Swapping side chains in a nanobody against a Streptomyces DUF6415 protein

The target is a DUF6415 family natural product biosynthesis protein from Streptomyces, or possibly one domain of it: MRATTRRLLLADAEPPSPQDLETLTLRLRGYMMLAIPVVETAALSWPKDDVPRACALACIGEARMRLRLEPRNGTLPAGIRHAQRLARSVNALCDHYQTVGCEHR

The starting nanobody, numbered sequentially along its chain: QVQLQESGGGLVQAGGSLRLSCAASGSISSIDGGGWYRQAPGKEREFVAAIFDFLRPGYADSVKGRFTISRDNAKNTVYLQMNSLKPEDTAVYYCAVVAYSGSYDLYWGQGTQVTVSS

Structure prediction before any mutation:
């Protein structure tokens, strides 16, 4: 998964073709759908005033909102920006899980 | 076409064990990850467990220490080992996978009934 997000987010990354963009977008969406409940369950195991919990739940809220959006205007640049937002959410979910999923935090 | 087949459900007494399997068939070349969800009568579907390619597995609090998710990539199969079963675990269990079959998608199984009697 990190290789997929790097492809979209590196400063010198080559723009994906329309076919590759569709594949990358579906892959990112599927991964987000699986990861959100895992991160949420881990976050909710911490006290309500826990700062890392609050940050993880905010990330989840943003990820859910992005999953509800579809690329509307059909241009390749708009589709790339949407996929990049999904990729940032995937990276953030993984990073938050390292924090809230840690037993010795 | 990709199809998911859940198996291993059934009736078991409290304290017993079951192993659920979710075999992906058709034109599948890879699975990125998978999970198990359940829905009890009169309740919403809830997360049980998920397994990934580069994150450690995650579990719902109600099943931690009793359930273990695993996968066999050679068979494109995801497993749920359920030990120390309780009547509260009674539900229809659904698997979901992110798999490649010409394109990536999230696929859902039809569900398998697990009934735990006291």
């Amino acid at each position: 998964m990190r290789a997929t997000t790097r492809r979209l987010l590196l400063a010198d990354a080559e723009p994906p073709s329309p076919q590759d963009l569709e594949t990358l977008t579906l892959r990112l969406r599927g991964y987000m759908m699986l990861a959100i409940p895992v991160v949420e369950t881990a976050a909710l195991s911490w006290p309500k005033d826990d700062v890392p919990r609050a940050c993880a739940l905010a990330c989840i809220g943003e990820a859910r909102m992005r999953l509800r959006l579809e690329p509307r205007n059909g241009t390749l640049p708009a589709g790339i920006r949407h996929a990049q937002r999904l990729a940032r959410s995937v990276n953030a979910l993984c990073d938050h899980y390292q924090t809230v999923g840690c037993e010795h935090r | 076409q990709v199809q998911l087949q859940e198996s291993g459900g059934g009736l078991v007494q409290a304290g017993g064990s079951l192993r659920l399997s979710c075999a992906a068939s058709g034109s599948i070349s890879s699975i990125d990850g998978g999970g198990w969800y359940r829905q009890a009568p009169g309740k919403e579907r809830e997360f049980v467990a998920a397994i990934f390619d580069f994150l450690r597995p995650g579990y719902a609090d109600s099943v931690k220490g009793r359930f273990t998710i695993s996968r066999d990539n050679a068979k494109n199969t995801v497993y749920l080992q359920m030990n120390s079963l309780k009547p509260e675990d009674t539900a229809v269990y659904y698997c979901a996978v992110v798999a490649y079959s010409g394109s990536y998608d999230l696929y859902w199984g039809q569900g398998t009934q697990v009934t735990v009697s006291s």

All structures and binding outcomes here are computed predictions, not measurements.

The first mutant, D32→Q in the nanobody's CDR1, ranks far below the starting design. D32 forms a salt bridge with R27 on a target helix. Glutamine still reaches that arginine, but offers only a neutral hydrogen bond, which suggests that the negative charge matters here.

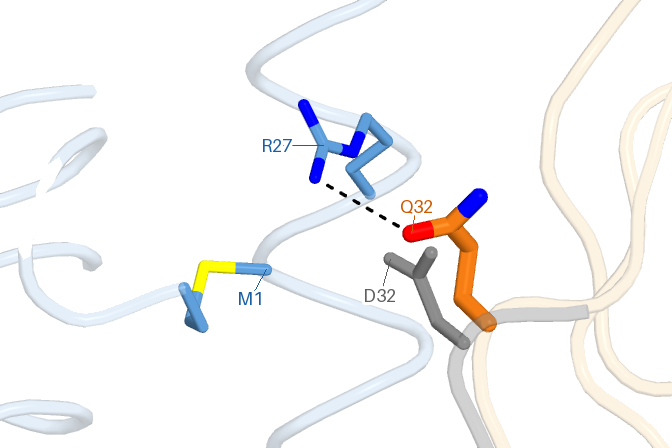
D32→Q near target M1 and R27, with the old side chain in gray, the new one in orange and target residues in blue. Each close-up shows one of several predicted models, with close polar atoms joined by dashes; the text counts only contacts that most of the models share.

R56→W, in CDR2, is predicted to weaken binding. The arginine lies against target Y97 and hydrogen-bonds to the backbone of target G101. Tryptophan gives up that bond, but hydrogen-bonds to Y97 and spreads over the target's Y97, Q98 and G101. Evidently a wider contact need not be a better one.

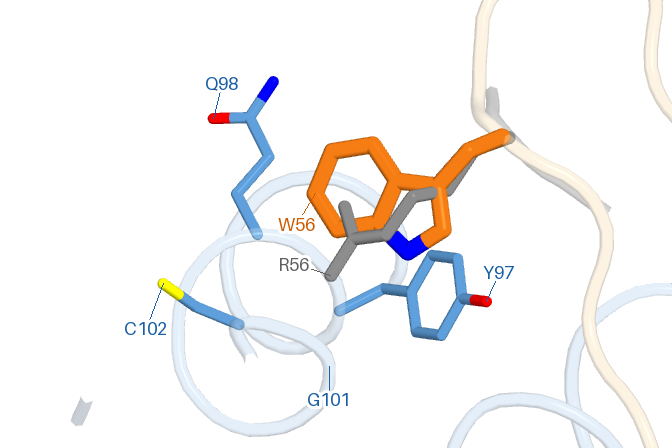
R56→W with target Y97, Q98, G101 and C102.

With R56→Q, the ranking is essentially unchanged. Glutamine also loses the bond to target G101, and its backbone hydrogen-bonds to target Y97. Neither that G101 bond nor the positive charge seems essential, so their loss alone cannot explain the tryptophan result. The starting design remains the best design so far.

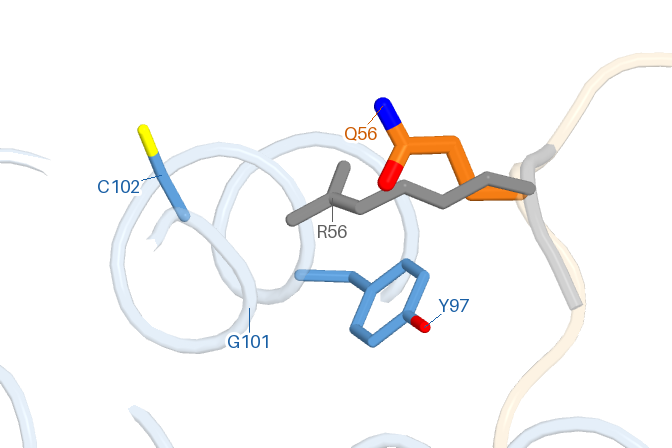
R56→Q with target Y97, G101 and C102.

D32→V is strongly disfavored by the calculation. Valine can offer neither a charge nor a side-chain hydrogen bond to target R27. The model no longer settles on a reliable placement for the nanobody, so there are no new contacts to interpret.

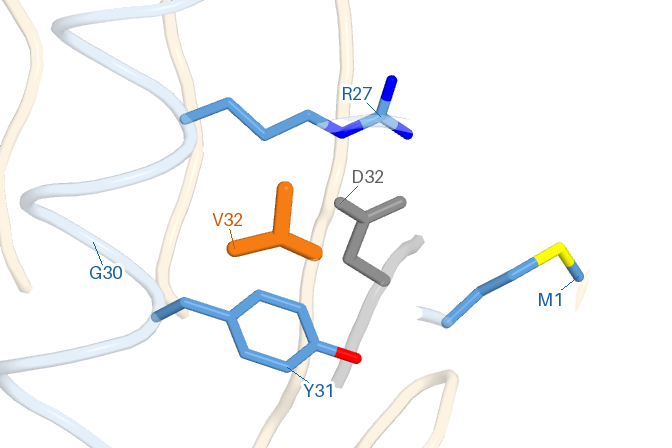
D32→V with target M1, R27, G30 and Y31.

The modelled interface improves with G33→A in CDR1. Glycine only grazes target L34, whereas alanine's methyl group rests against target Y31. Elsewhere, the nanobody's framework Y37 meets target L34, and its D53 gains a hydrogen bond to the backbone of target M1. The methyl probably fills a small gap and may steady the loop. This mutant becomes the best design so far, and A33 is carried forward.

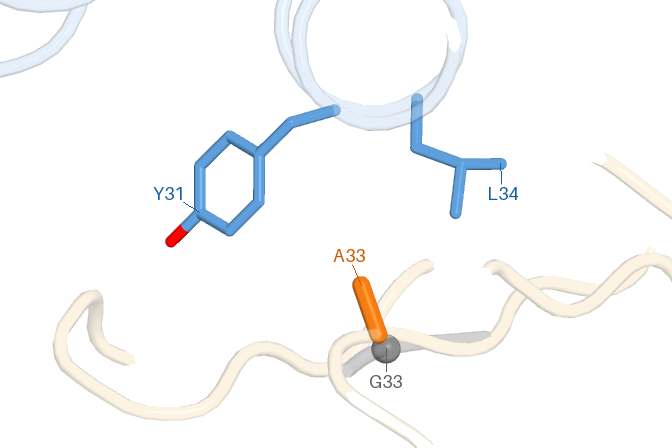
G33→A with target Y31 and L34.

R56→P ranks lower than the best design so far. In that design, R56 hydrogen-bonds to the backbone of target Y97 and G101, while proline simply leans on Y97. Proline cannot donate a hydrogen bond and restricts the backbone. Set beside tryptophan and glutamine, it suggests that this position prefers a flexible, polar side chain.

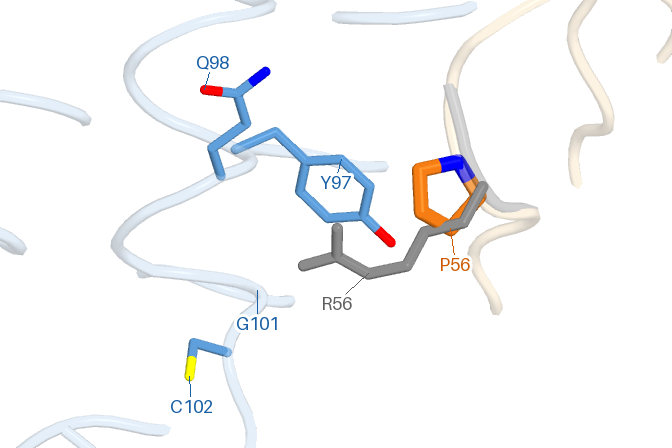
R56→P with target Y97, Q98, G101 and C102.

Y59→K, in CDR2, makes no appreciable difference to the ranking. Both side chains merely brush target T41, and a new contact between nanobody Y100 and target T23 brings no evident benefit. A position so peripheral can plausibly accept quite different chemistry. The swap is not kept.

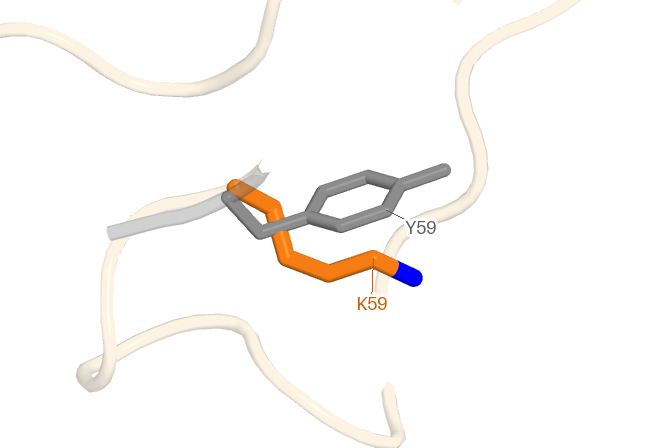
Y59→K, with no target residue close enough to be drawn.

The calculation disfavors G34→W in CDR1. Despite its size, tryptophan makes no more than glycine's glancing contact with target L34. The backbone of nanobody R56 gains a bond to target Y97, but A33 leaves target Y31 and D53 loses its bond to target M1. The large ring probably displaces its neighbors while contributing little itself.

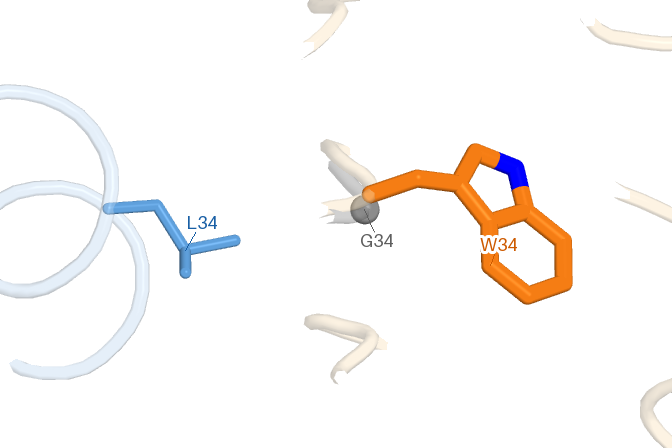
G34→W with target L34.

The triple mutant D32→T/G35→Q/Y104→T ranks much lower. It removes the salt bridge to target R27, enlarges a CDR1 glycine that skims target L34, and takes away the CDR3 ring that lies on target T23 and R27. No dependable binding arrangement emerges. Losing the acid fits the earlier results at position 32, but the effects of these swaps cannot be separated.

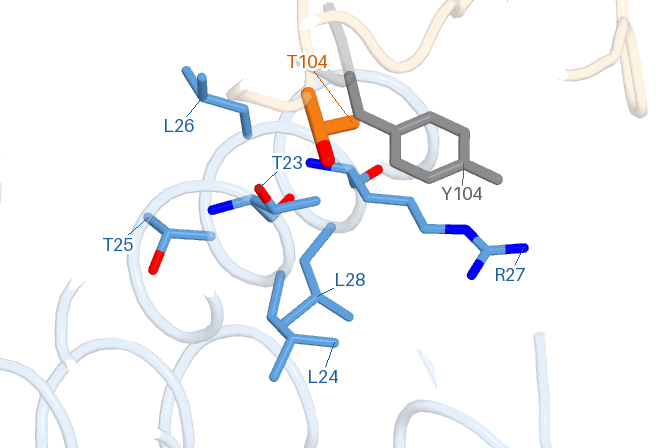
Y104→T, with the mutant laid onto the earlier design's pose, among target T23, L24, T25, L26, R27 and L28.

With A33→V/F54→I/L55→Y, the modelled interface deteriorates sharply. In CDR2, F54 nestles among target M1, R2, Y31 and C94, where isoleucine holds no lasting contact. Y55 keeps target C94 but trades Y97 for Q98, and V33 reaches target L34 as well as Y31. Nanobody V98 gains target Y31, but F52 loses target Y31 and L34, and D53 loses its hydrogen bond to Y31. The aromatic cluster around target Y31 seems to come apart, though no single swap can be blamed.

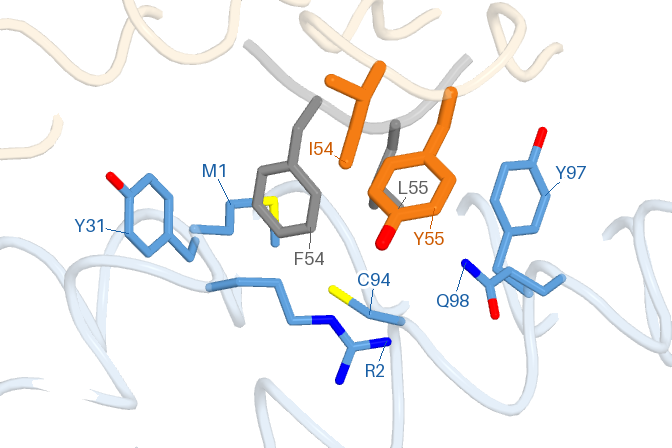
L55→Y and F54→I with target M1, R2, Y31, C94, Y97 and Q98.

A33→L alone is predicted to weaken binding greatly. Leucine extends beyond target Y31 to M1 and L34, while nanobody D32 picks up target Y31 and L55 picks up target Q98. However, F52 again loses target Y31 and L34, and D53 loses its bond to target M1. Since the valine-containing mutant dislodges F52 too, position 33 appears to have room for a methyl group and little more.

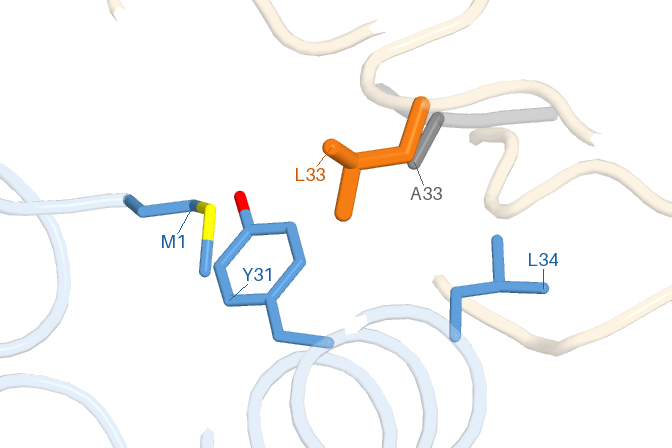
A33→L with target M1, Y31 and L34.

D32→R ranks lower. It replaces the salt bridge with a positive charge close to target R27, and nanobody D53 loses its bond to target M1. The new arginine does lie against target Y31 and bonds to it through the backbone, which may soften the penalty. The drop is smaller than for glutamine or valine, which were made before A33 was added, so charge alone does not explain the sizes of these losses.

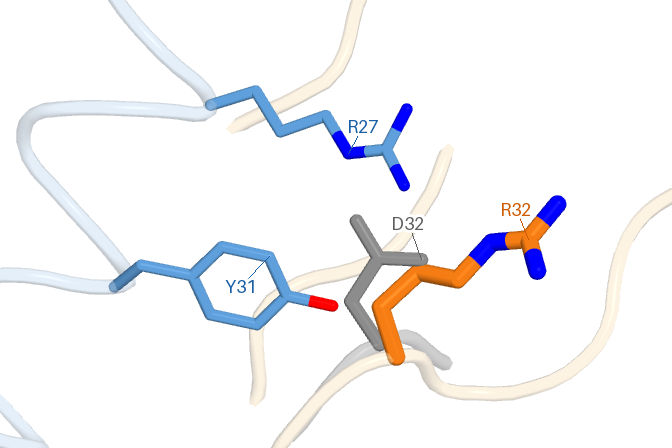
D32→R with target R27 and Y31.

G58→A, in CDR2, is heavily disfavored. Glycine sits lightly against target V38 and Y97. Alanine presses on V38, and nanobody V98 gains target Y31, but the backbone hydrogen bond from neighboring P57 to target Y97 disappears. The loop may need glycine's close approach or its unusual backbone freedom. The same added methyl can thus have opposite effects at positions 33 and 58.

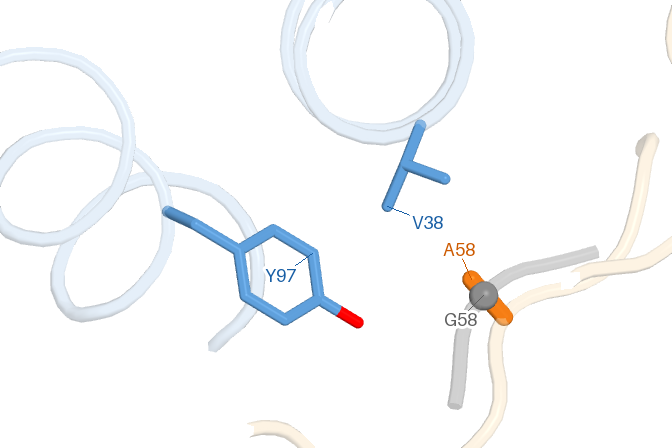
G58→A with target V38 and Y97.

V98→L, in CDR3, is predicted to strengthen binding. Valine contacts target G30 and L34, while leucine covers G30 and Y31. Nanobody Y104 gains target L26, although A33 loses target Y31. Having no side chain, target G30 leaves a hollow on the helix that the longer leucine may fill better. The best design so far now carries A33 and L98.

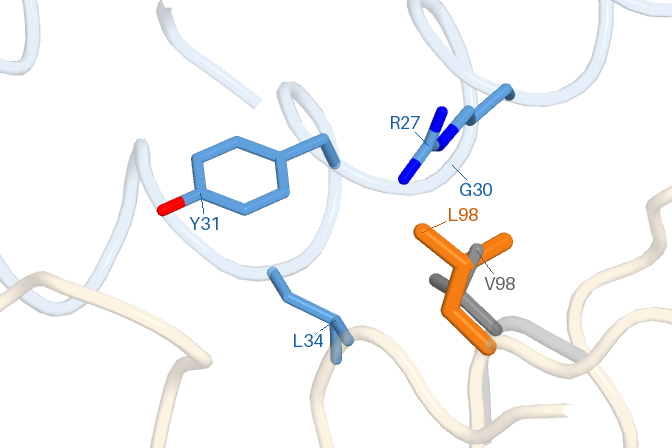
V98→L with target R27, G30, Y31 and L34.

The modelled interface deteriorates with D32→Q/R56→L/S103→T. The salt bridge to target R27 again becomes a hydrogen bond, and nanobody Y104 loses its own hydrogen bond to R27. The other swaps alter only faint contacts: L56 stays near target Y97, and T103 in CDR3 stays near target L26. The earlier D32→Q result makes the lost charge a likely contributor, without ruling out the others.

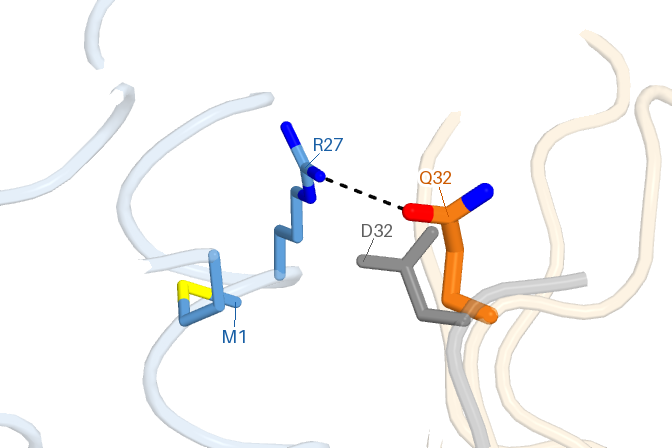
D32→Q with target M1 and R27.

L106→V, in CDR3, ranks about level with the best design so far. Leucine rests on target M33 and L34, whereas valine sits against target G30, and nanobody D32 gains a contact with target Y31. One greasy contact seems to substitute for another along the same helix. L106 is retained.

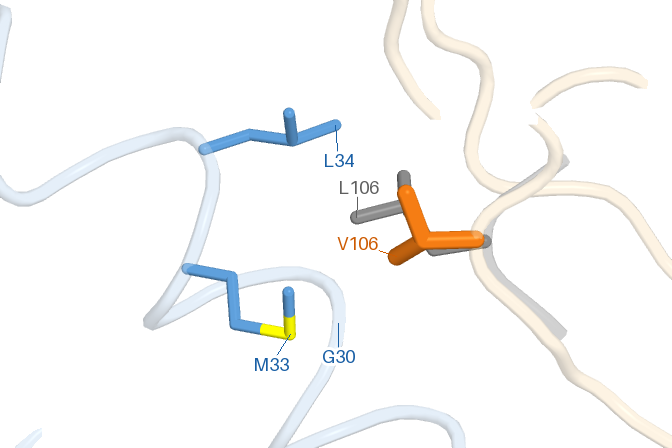
L106→V with target G30, M33 and L34.

D32→E/L55→V/Y104→H ranks higher. Glutamate keeps the salt bridge with target R27 and, being longer, also hydrogen-bonds to the backbone of target M1. V55 holds target C94 and Y97 but lets go of Y31. H104 only skims target L26, giving up tyrosine's contacts with target T23 and R27. Meanwhile nanobody A33 returns to target Y31, and R56 settles against target Y97 and G101. The longer acid is an appealing explanation, but none of these swaps is tested alone. All three enter the best design so far.

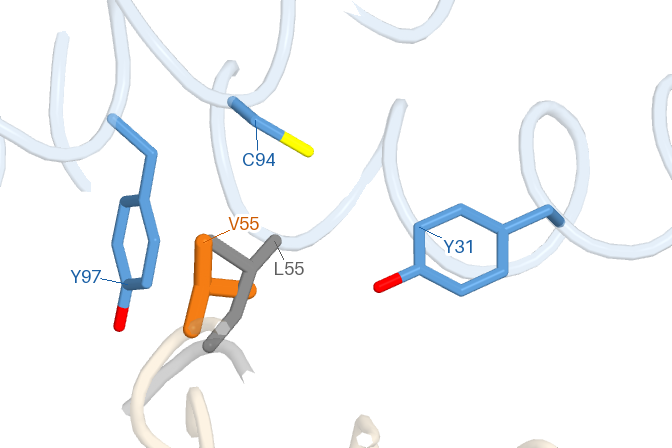
L55→V with target Y31, C94 and Y97.

A99→E, in CDR3, leaves the ranking much as it was. Like alanine, glutamate makes only marginal contact with target R27, and it forms no salt bridge, although the backbone of nanobody Y100 gains a hydrogen bond to R27. An opposite charge nearby seems of little use unless it is positioned to pair. A99 stays.

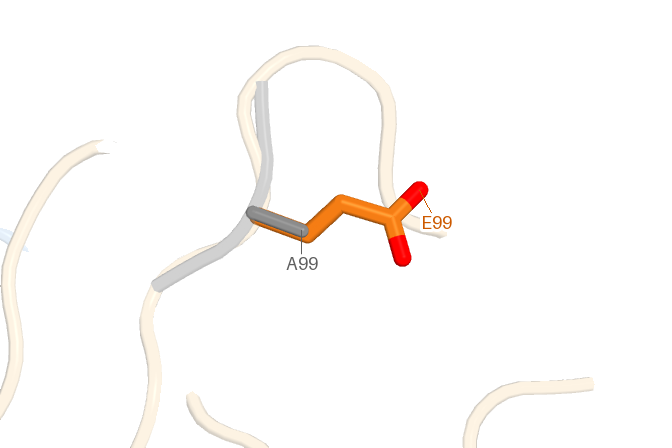
A99→E, with no target residue close enough to be drawn.

The best design overall is therefore D32→E/G33→A/L55→V/V98→L/Y104→H. It ranks far above the starting design, and its interface is modelled with confidence.

Its sequence is: QVQLQESGGGLVQAGGSLRLSCAASGSISSIEAGGWYRQAPGKEREFVAAIFDFVRPGYADSVKGRFTISRDNAKNTVYLQMNSLKPEDTAVYYCAVLAYSGSHDLYWGQGTQVTVSS

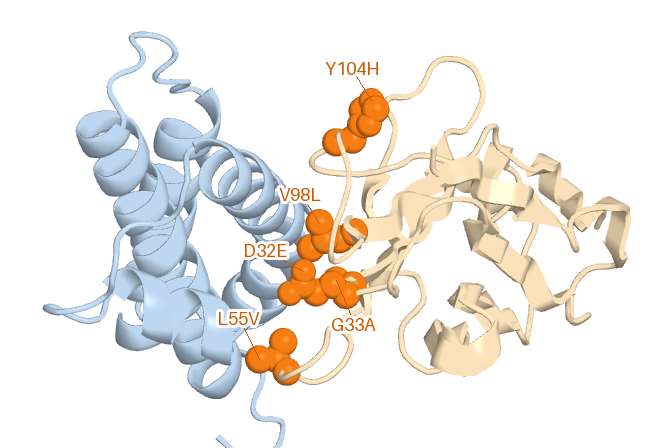
The whole final complex, with the target in pale blue, the nanobody in pale orange and side chains that differ from the start as orange spheres.

Against this target, the predictions favor hydrophobic coverage of the helix face running from G30 to V38, flanked by well-placed charges. Nanobody F52 and F54 gather around target Y31, supported by a small alanine at 33 and a leucine at 98. Framework Y37 and F47 cover target L34, P37 and V38, while position 106 accepts leucine or valine. On the target's other helix, C94 and Y97 meet an aliphatic residue at 55 and the backbone of P57, with a flexible polar residue favored at 56.

The predictions also favor an acid at nanobody position 32 to pair with target R27. In the final model, nanobody D53 hydrogen-bonds to target M1 and Y31, and D105 forms a salt bridge with target R29, though neither is tested by a swap. Positions 59 and 99 appear tolerant. The changes to avoid are a neutral or positive residue at 32, anything larger than alanine at 33, bulk at 34, tryptophan or proline at 56, and even a methyl group at 58.